# Side-chain changes in a nanobody designed against a Bacteroides DUF3788 protein

Target, a DUF3788 family protein from unclassified Bacteroides (possibly one domain of it): MSENVFLSKDVNPTEELIKANLADNYAQLEEIRKFIDDTFGETLEEWKNYGEKIGWLLKKLYKKRNLFFITVCDGYFNVTFVFGDKAVDSIVDSEISPSLKTALMEARKYAEGRGLSIKVEDDIYLPDIKKLLQIKVNN

Starting nanobody, numbered sequentially along the chain: EVKLVESGGGLVQPGGSLRLSCAASGSITSFQFVGWYRQTPGKQRDLVADIDPSGRATYGDSVKGRFTISRDNTKNTVYLQMNSLKPEDTAVYYCYGFPSVLKRYWGQGTQVTVSS

Structure prediction before any mutation:
Amino acid sequence: MSENVFLSKDVNPTEELIKANLADNYAQLEEIRKFIDDTFGETLEEWKNYGEKIGWLLKKLYKKRNLFFITVCDGYFNVTFVFGDKAVDSIVDSEISPSLKTALMEARKYAEGRGLSIKVEDDIYLPDIKKLLQIKVNN
Amino acid sequence: EVKLVESGGGLVQPGGSLRLSCAASGSITSFQFVGWYRQTPGKQRDLVADIDPSGRATYGDSVKGRFTISRDNTKNTVYLQMNSLKPEDTAVYYCYGFPSVLKRYWGQGTQVTVSS
């Protein structure tokens, strides 16, 4: 189960709550946001509650496409991408970390694609996330 | 939100059979995977079987050939026929349904005990 801090429909997530829960790793979220702004221009953020078990996820939208979902946890966050077959092929051929390629290839294939969830508890995967964003937009 | 409720668990002798049912409180027609996991105390949940909308089933290695999964979208129900039961099949069996890559529903579980 997700360790999402934002489960209740009655409590809308706020930036203050995100910062408080992420603590040191709020800087990682801000770096991802900055990369997106610098690379793709105007994007939108939209919170959606996916039920009592999943909770609130932050959607990052570019030209109405969902780039990824963020789950805010206690001291870390997860970035979840959904990739179609074309993007998966590109990822396999790229310099993405081998552990992420393995996770992606082992993921179940849904009609909307394969999910890849990356736990961000430090800066180790930030270069991978930036490259995955570029692949997501191009495919 | 869909609720999943298991039934059909119980005590059975080795070599016996049980049929589990999982009733959904809403439509499961769009569920991309529905099925069963099982868990013994102190261990991770293991895949028993699941089935996609086209009827394609996947089975865990330890149950292949003995268990059969089916889904009835008109009744919003998933069935697991368990034959040739063994003591190692003893577990809590959880119905699950995944309508999309993000949405996950789990039942509360039903105990199956295989003991002489």
């Amino acid at each position: 189960m997700s360790e999402n801090v934002f489960l209740s429909k009655d409590v809308n997530p706020t930036e203050e709550l995100i910062k408080a829960n992420l603590a040191d790793n709020y800087a990682q979220l801000e770096e991802i946001r900055k990369f997106i702004d610098d690379t793709f221009g105007e994007t939108l953020e939209e919170w959606k509650n996916y039920g009592e078990k999943i909770g609130w996820l932050l959607k990052k939208l570019y030209k109405k496409r969902n780039l990824f979902f963020i789950t805010v946890c206690d001291g870390y966050f997860n970035v979840t991408f959904v990739f179609g077959d074309k993007a998966v092929d590109s990822i396999v051929d790229s310099e993405i970390s081998p552990s992420l390629k393995t996770a992606l290839m082992e993921a179940r294939k849904y009609a909307e694609g394969r999910g890849l969830s990356i736990k961000v508890e430090d800066d180790i995967y930030l270069p991978d996330i930036k490259k995955l964003l570029q692949i997501k937009v191009n495919n | 939100e869909v609720k999943l409720v298991e039934s059909g668990g119980g005590l059975v002798q080795p070599g016996g059979s049980l049929r589990l049912s999982c009733a959904a409180s809403g439509s499961i027609t769009s569920f991309q995977f529905v099925g069963w996991y099982r868990q013994t105390p102190g261990k991770q949940r293991d895949l028993v079987a699941d089935i996609d909308p086209s009827g394609r089933a996947t089975y865990g290695d330890s149950v292949k050939g003995r268990f059969t999964i089916s889904r009835d979208n008109t009744k919003n129900t998933v069935y697991l026929q368990m034959n040739s039961l063994k003591p190692e099949d003893t577990a809590v069996y959880y119905c699950y349904g995944f309508p999309s890559v993000l949405k996950r529903y789990w039942g509360q579980g039903t105990q199956v005990t295989v003991s002489s």

The target site comprises strand residues Leu57, Phe69, Val82, Arg114 and Gly115, with loop stretches from Tyr50 to Ile54 and from Arg108 to Gly113. All structures and binding outcomes here are computed rather than measured. The starting nanobody is the first running best.

## Round 1: glutamate in place of Gln32, tryptophan in place of Asp50, aspartate in place of Tyr96, asparagine in place of Val101

Assuming the binder acquires these changes, the complex is predicted to be less stable. Beforehand, Gln32 in CDR1 hydrogen-bonds to the target's Glu112 and Ala111 backbone, and Asp50 in CDR2 forms a salt bridge with target Arg108. In CDR3, Tyr96 grazes that arginine, while Val101 rests against target Val82, Tyr110 and Glu112. The variant has no reliable pose. Glu32 could repel target Glu112, but no change is tested separately.

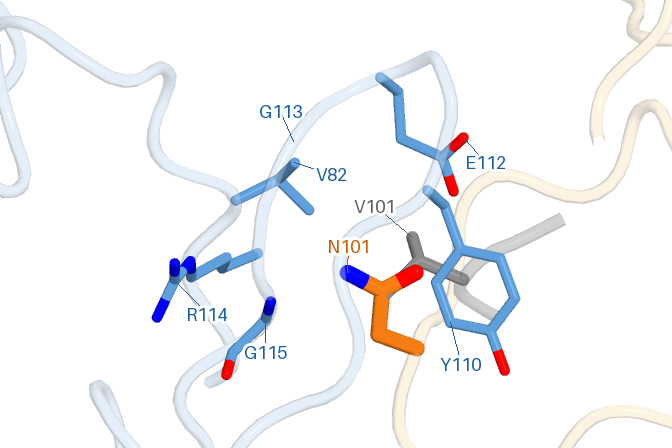
Asparagine in place of Val101 near target Val82, Tyr110 and Glu112, with the old side chain gray, the new one orange and target residues blue. Here and below, any dashes link polar atoms that lie close in one sampled model; the text counts only contacts that most of the models share.

## Round 2: phenylalanine in place of Arg104

Once this change is introduced, the nanobody is predicted to become a weaker binder. Arg104, in CDR3, only brushes target Ile54, and the variant cannot be placed with confidence. So slight a contact does not explain the loss.

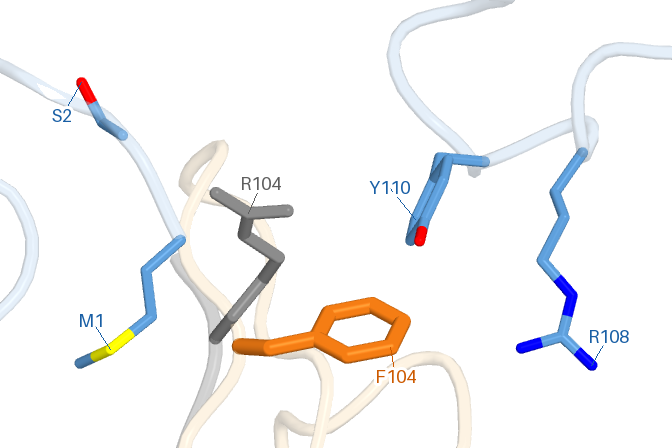
Phenylalanine in place of Arg104, overlaid on the earlier pose, with target Met1, Ser2, Arg108 and Tyr110.

## Round 3: alanine in place of Leu102

After this change, the binder is expected to bind more loosely. Leu102, in CDR3, lies against the target's Tyr50 and Phe69, whereas the variant finds no dependable pose. A methyl group is probably too short to cover these aromatic rings.

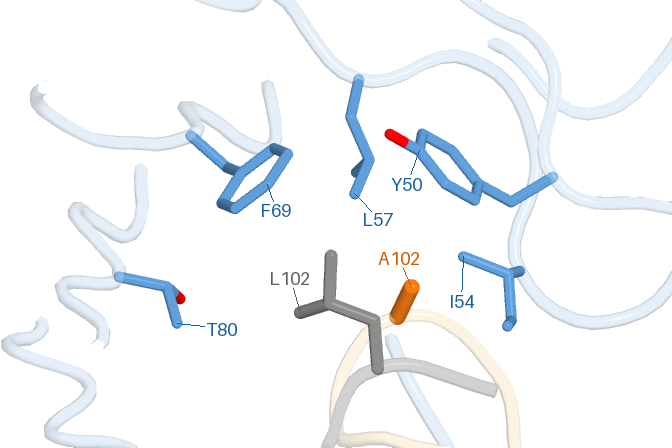
Alanine in place of Leu102, overlaid on the earlier pose, near target Tyr50 and Phe69.

## Round 4: phenylalanine in place of Tyr96, isoleucine in place of Val101

This variant is predicted to bind less tightly than the running best. It removes a hydroxyl from a residue at the edge of target Arg108 and enlarges the side chain facing target Val82 and Tyr110. Both changes are conservative, yet the pose becomes uncertain, and the earlier contacts do not show why.

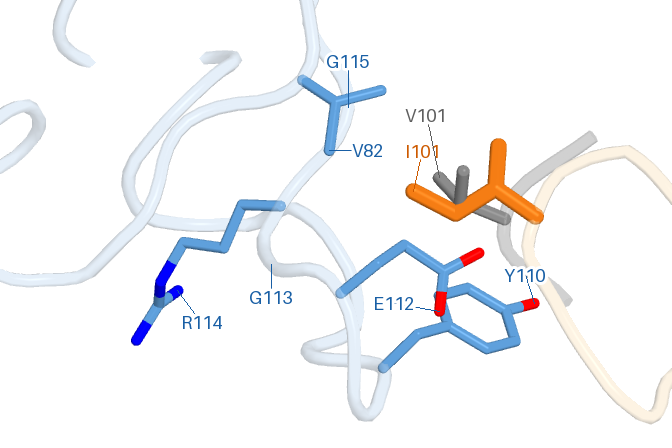
Isoleucine in place of Val101 near target Val82, Tyr110 and Glu112.

## Round 5: proline in place of Phe33

With this change, the modelled complex is less stable. Phe33, in CDR1, leans on target Arg108 and Tyr110, and no credible pose emerges without it. Proline removes the aromatic face and constrains the backbone, either of which could account for the loss.

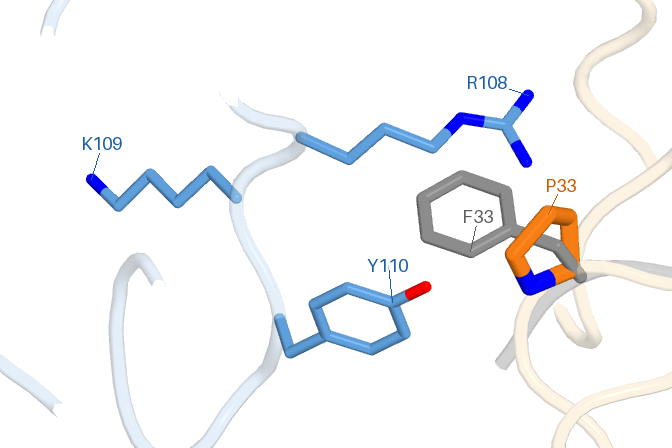
Proline in place of Phe33, overlaid on the earlier pose, beside target Arg108, Lys109 and Tyr110.

## Round 6: isoleucine in place of Phe33, lysine in place of Val101

Once these changes are introduced, predicted binding weakens. Both original residues touch target Tyr110, and the variant's placement is unresolved. Losing the flat ring may hurt, as may bringing a charge near the nonpolar target Val82.

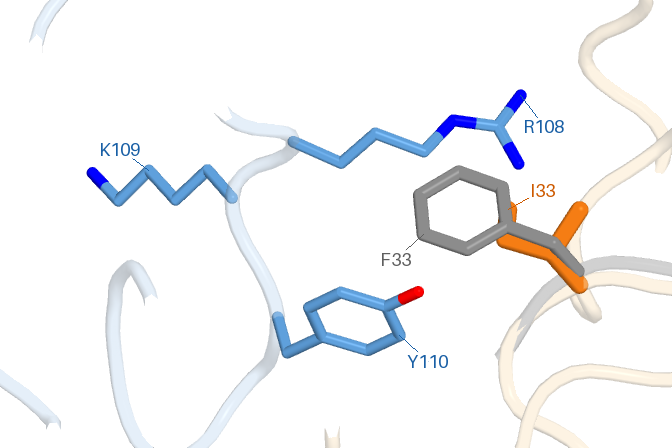
Isoleucine in place of Phe33, overlaid on the earlier pose, beside target Arg108, Lys109 and Tyr110.

## Round 7: glycine in place of Asp50, lysine in place of Tyr96, arginine in place of Phe98, asparagine in place of Val101

After these changes, the binder is expected to bind more loosely. They remove the salt bridge to target Arg108 and replace Phe98 and Val101, CDR3 residues that lie against target Tyr110. No reliable pose results. New positive charges near the target's arginine are one plausible cause among several.

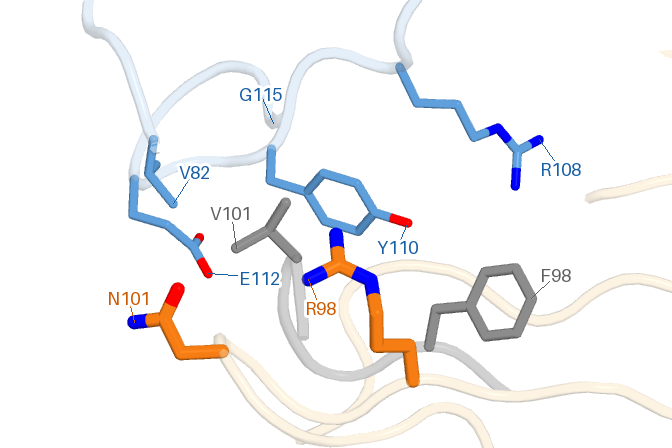
Asparagine in place of Val101 and arginine in place of Phe98, overlaid on the earlier pose, near target Val82, Arg108 and Tyr110.

## Round 8: aspartate in place of Phe98, isoleucine in place of Val101

This variant is predicted to bind far more tightly than the running best, and replaces it. Asp98 still touches target Tyr110 and now hydrogen-bonds to it. Ile101 retains valine's packing and its backbone hydrogen bond to target Glu112, while also reaching target Arg114. Isoleucine also appears in the weaker prediction of round 4, so the gain may depend on aspartate, but neither change is isolated.

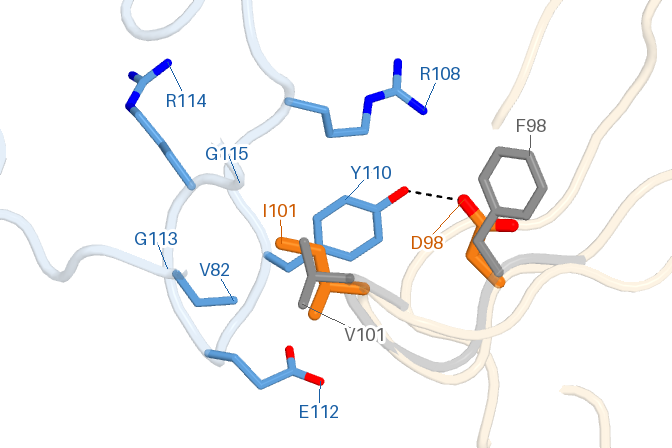
Isoleucine in place of Val101 and aspartate in place of Phe98 near target Val82, Arg108, Tyr110 and Arg114.

## Round 9: valine in place of Lys103

Assuming the binder acquires this change, the complex is predicted to be more stable, and valine is carried forward. Lys103, in CDR3, touches target Tyr50 in the starting design but has no lasting contact in the running best. Valine just reaches target Ile54. A compact nonpolar group may suit that neighbor, although such light contact explains little.

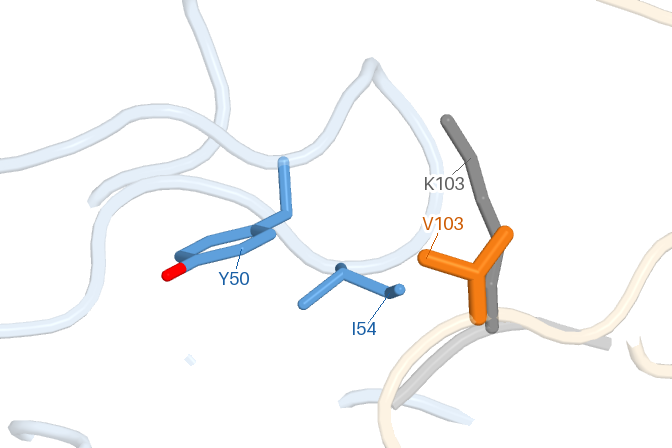
Valine in place of Lys103 near target Tyr50 and Ile54.

## Round 10: arginine in place of Ser30, tyrosine in place of Phe33, tyrosine in place of Asp50, isoleucine in place of Leu102

Once these changes are introduced, the nanobody becomes a tighter binder in the prediction, and all are kept. Tyr33 preserves the ring's contacts and adds packing and a backbone hydrogen bond at target Lys109. The binder's Tyr50 lies against target Arg108, whose salt bridge passes from Asp50 to Asp98.

Ile102 covers target Tyr50 and Phe69 as leucine does, and Val103 settles against target Ile54. Position 30, in CDR1, makes no persistent contact before or after. Fuller engagement of the target's Arg108 loop may explain the gain, but the credit cannot be divided.

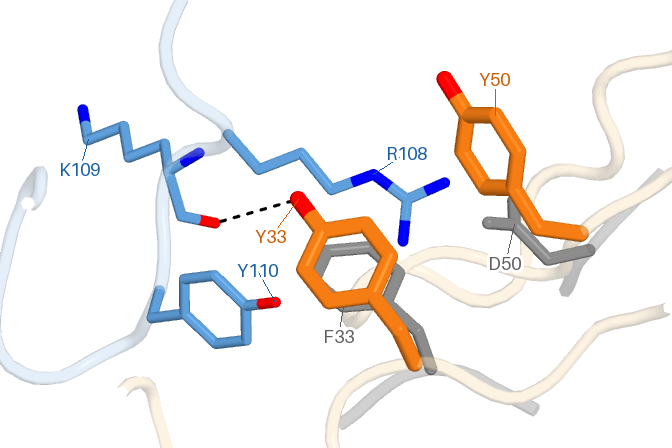
Tyrosine in place of both Phe33 and Asp50 beside target Arg108, Lys109 and Tyr110.

## Round 11: tryptophan in place of Tyr33, leucine in place of Tyr96, phenylalanine in place of Ile102, threonine in place of Val103

After these changes, the binder is expected to bind far more loosely. In the running best, Tyr33 and Tyr96 hydrogen-bond to target Lys109 and Arg108 respectively, while Ile102 and Val103 make nonpolar contacts. The variant has no dependable pose. Larger rings may crowd the interface, and threonine may suit target Ile54 poorly.

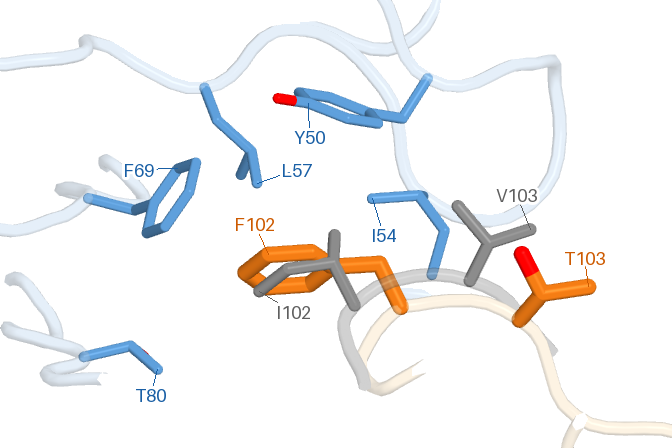
Phenylalanine in place of Ile102 and threonine in place of Val103 near target Tyr50, Ile54 and Phe69.

## Round 12: serine in place of Arg56

Taken alone, this variant is predicted to bind about as tightly as the running best, and is not kept. Neither side chain at this CDR2 position engages the target consistently, which probably explains the indifference.

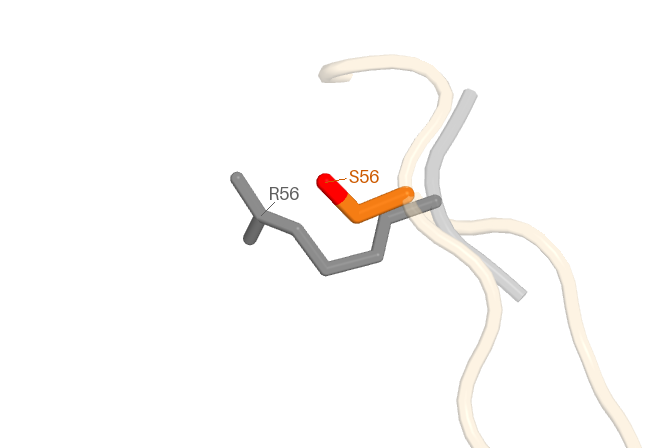
Serine in place of Arg56, with no target residue close enough to draw.

## Round 13: tryptophan in place of Tyr33, asparagine in place of Tyr96, tyrosine in place of Asp98, tyrosine in place of Ile101

With these changes, the modelled complex is far less stable. All the replaced residues contact target Arg108 or Tyr110, and the variant cannot be placed reliably. Loss of the Asp98 salt bridge and crowding by new rings are both plausible causes.

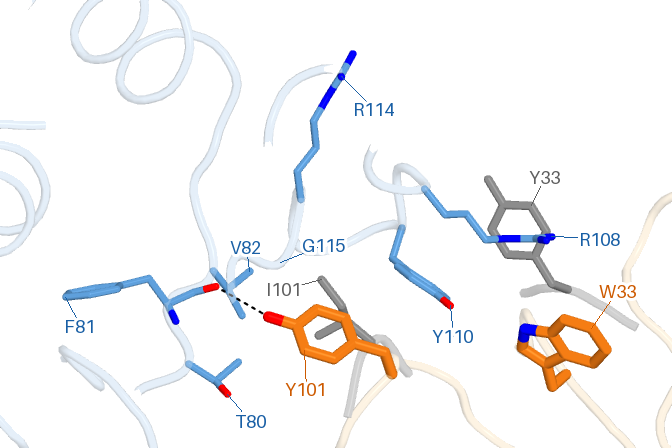
Tyrosine in place of Ile101 and tryptophan in place of Tyr33 near target Val82, Arg108 and Tyr110.

## Round 14: asparagine in place of Tyr33, leucine in place of Ile101

Once these changes are introduced, predicted binding becomes far weaker, with no credible pose. Asparagine lacks the ring that spans target Arg108 to Tyr110. Leucine branches farther from the backbone than isoleucine and may fit differently against target Val82. Either could be responsible.

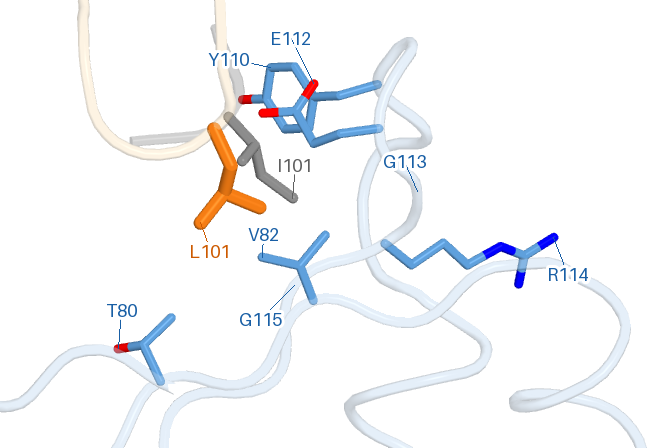
Leucine in place of Ile101 near target Val82, Tyr110 and Arg114.

## Round 15: aspartate in place of Tyr96

After this change, the binder is expected to bind much as before, and the running best stands. Tyr96's hydrogen bond to target Arg108 disappears, and aspartate finds no stable partner. The binder's Tyr50 and Val103 also lose their packing. However, Ile102 reaches target Leu57, and binder Trp106 gains packing and a backbone hydrogen bond with target Lys53. These shifts may offset one another.

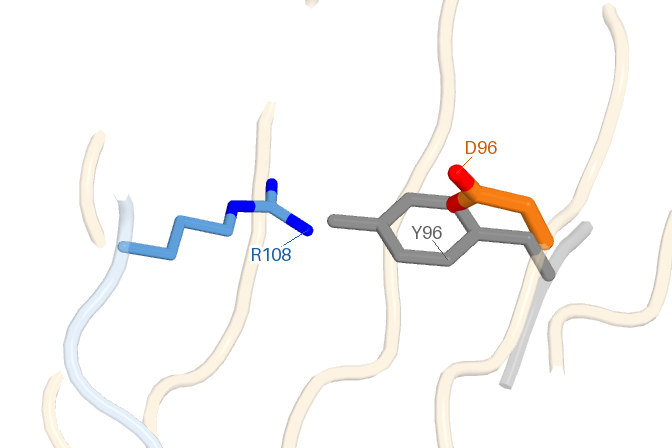
Aspartate in place of Tyr96, shown with target Arg108.

## The final design

The overall best combines the changes of rounds 8, 9 and 10. Its modelled interface is confident, and it is predicted to bind far more tightly than the starting nanobody.

Final sequence: EVKLVESGGGLVQPGGSLRLSCAASGSITRFQYVGWYRQTPGKQRDLVAYIDPSGRATYGDSVKGRFTISRDNTKNTVYLQMNSLKPEDTAVYYCYGDPSIIVRYWGQGTQVTVSS

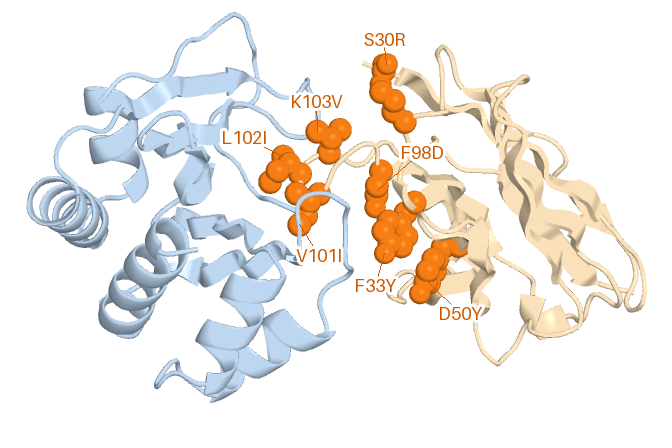
The final complex, with the target pale blue, the binder pale orange and side chains differing from the start as orange spheres.

## What the target wants from a binder

The predictions favor close engagement of the target loop from Arg108 to Glu112. On the binder, this means glutamine at 32 for hydrogen bonding, tyrosine rings at 33 and 50, and aspartate at 98 to meet both target Arg108 and Tyr110. They also favor branched nonpolar side chains in CDR3: isoleucine at 101 against target Val82 and Tyr110, leucine or isoleucine at 102 against target Tyr50 and Phe69, and valine at 103 beside target Ile54. Several of these preferences rest on combined changes.

Binder position 56 tolerates serine, and 96 tolerates aspartate in the final background. Single changes argue against proline at 33, alanine at 102 and phenylalanine at 104, even though Arg104 ends up near the like charge of target Arg108. More tentatively, the predictions discourage tryptophan or nonaromatic residues at 33, polar or aromatic residues at 101, and positive charge at 98.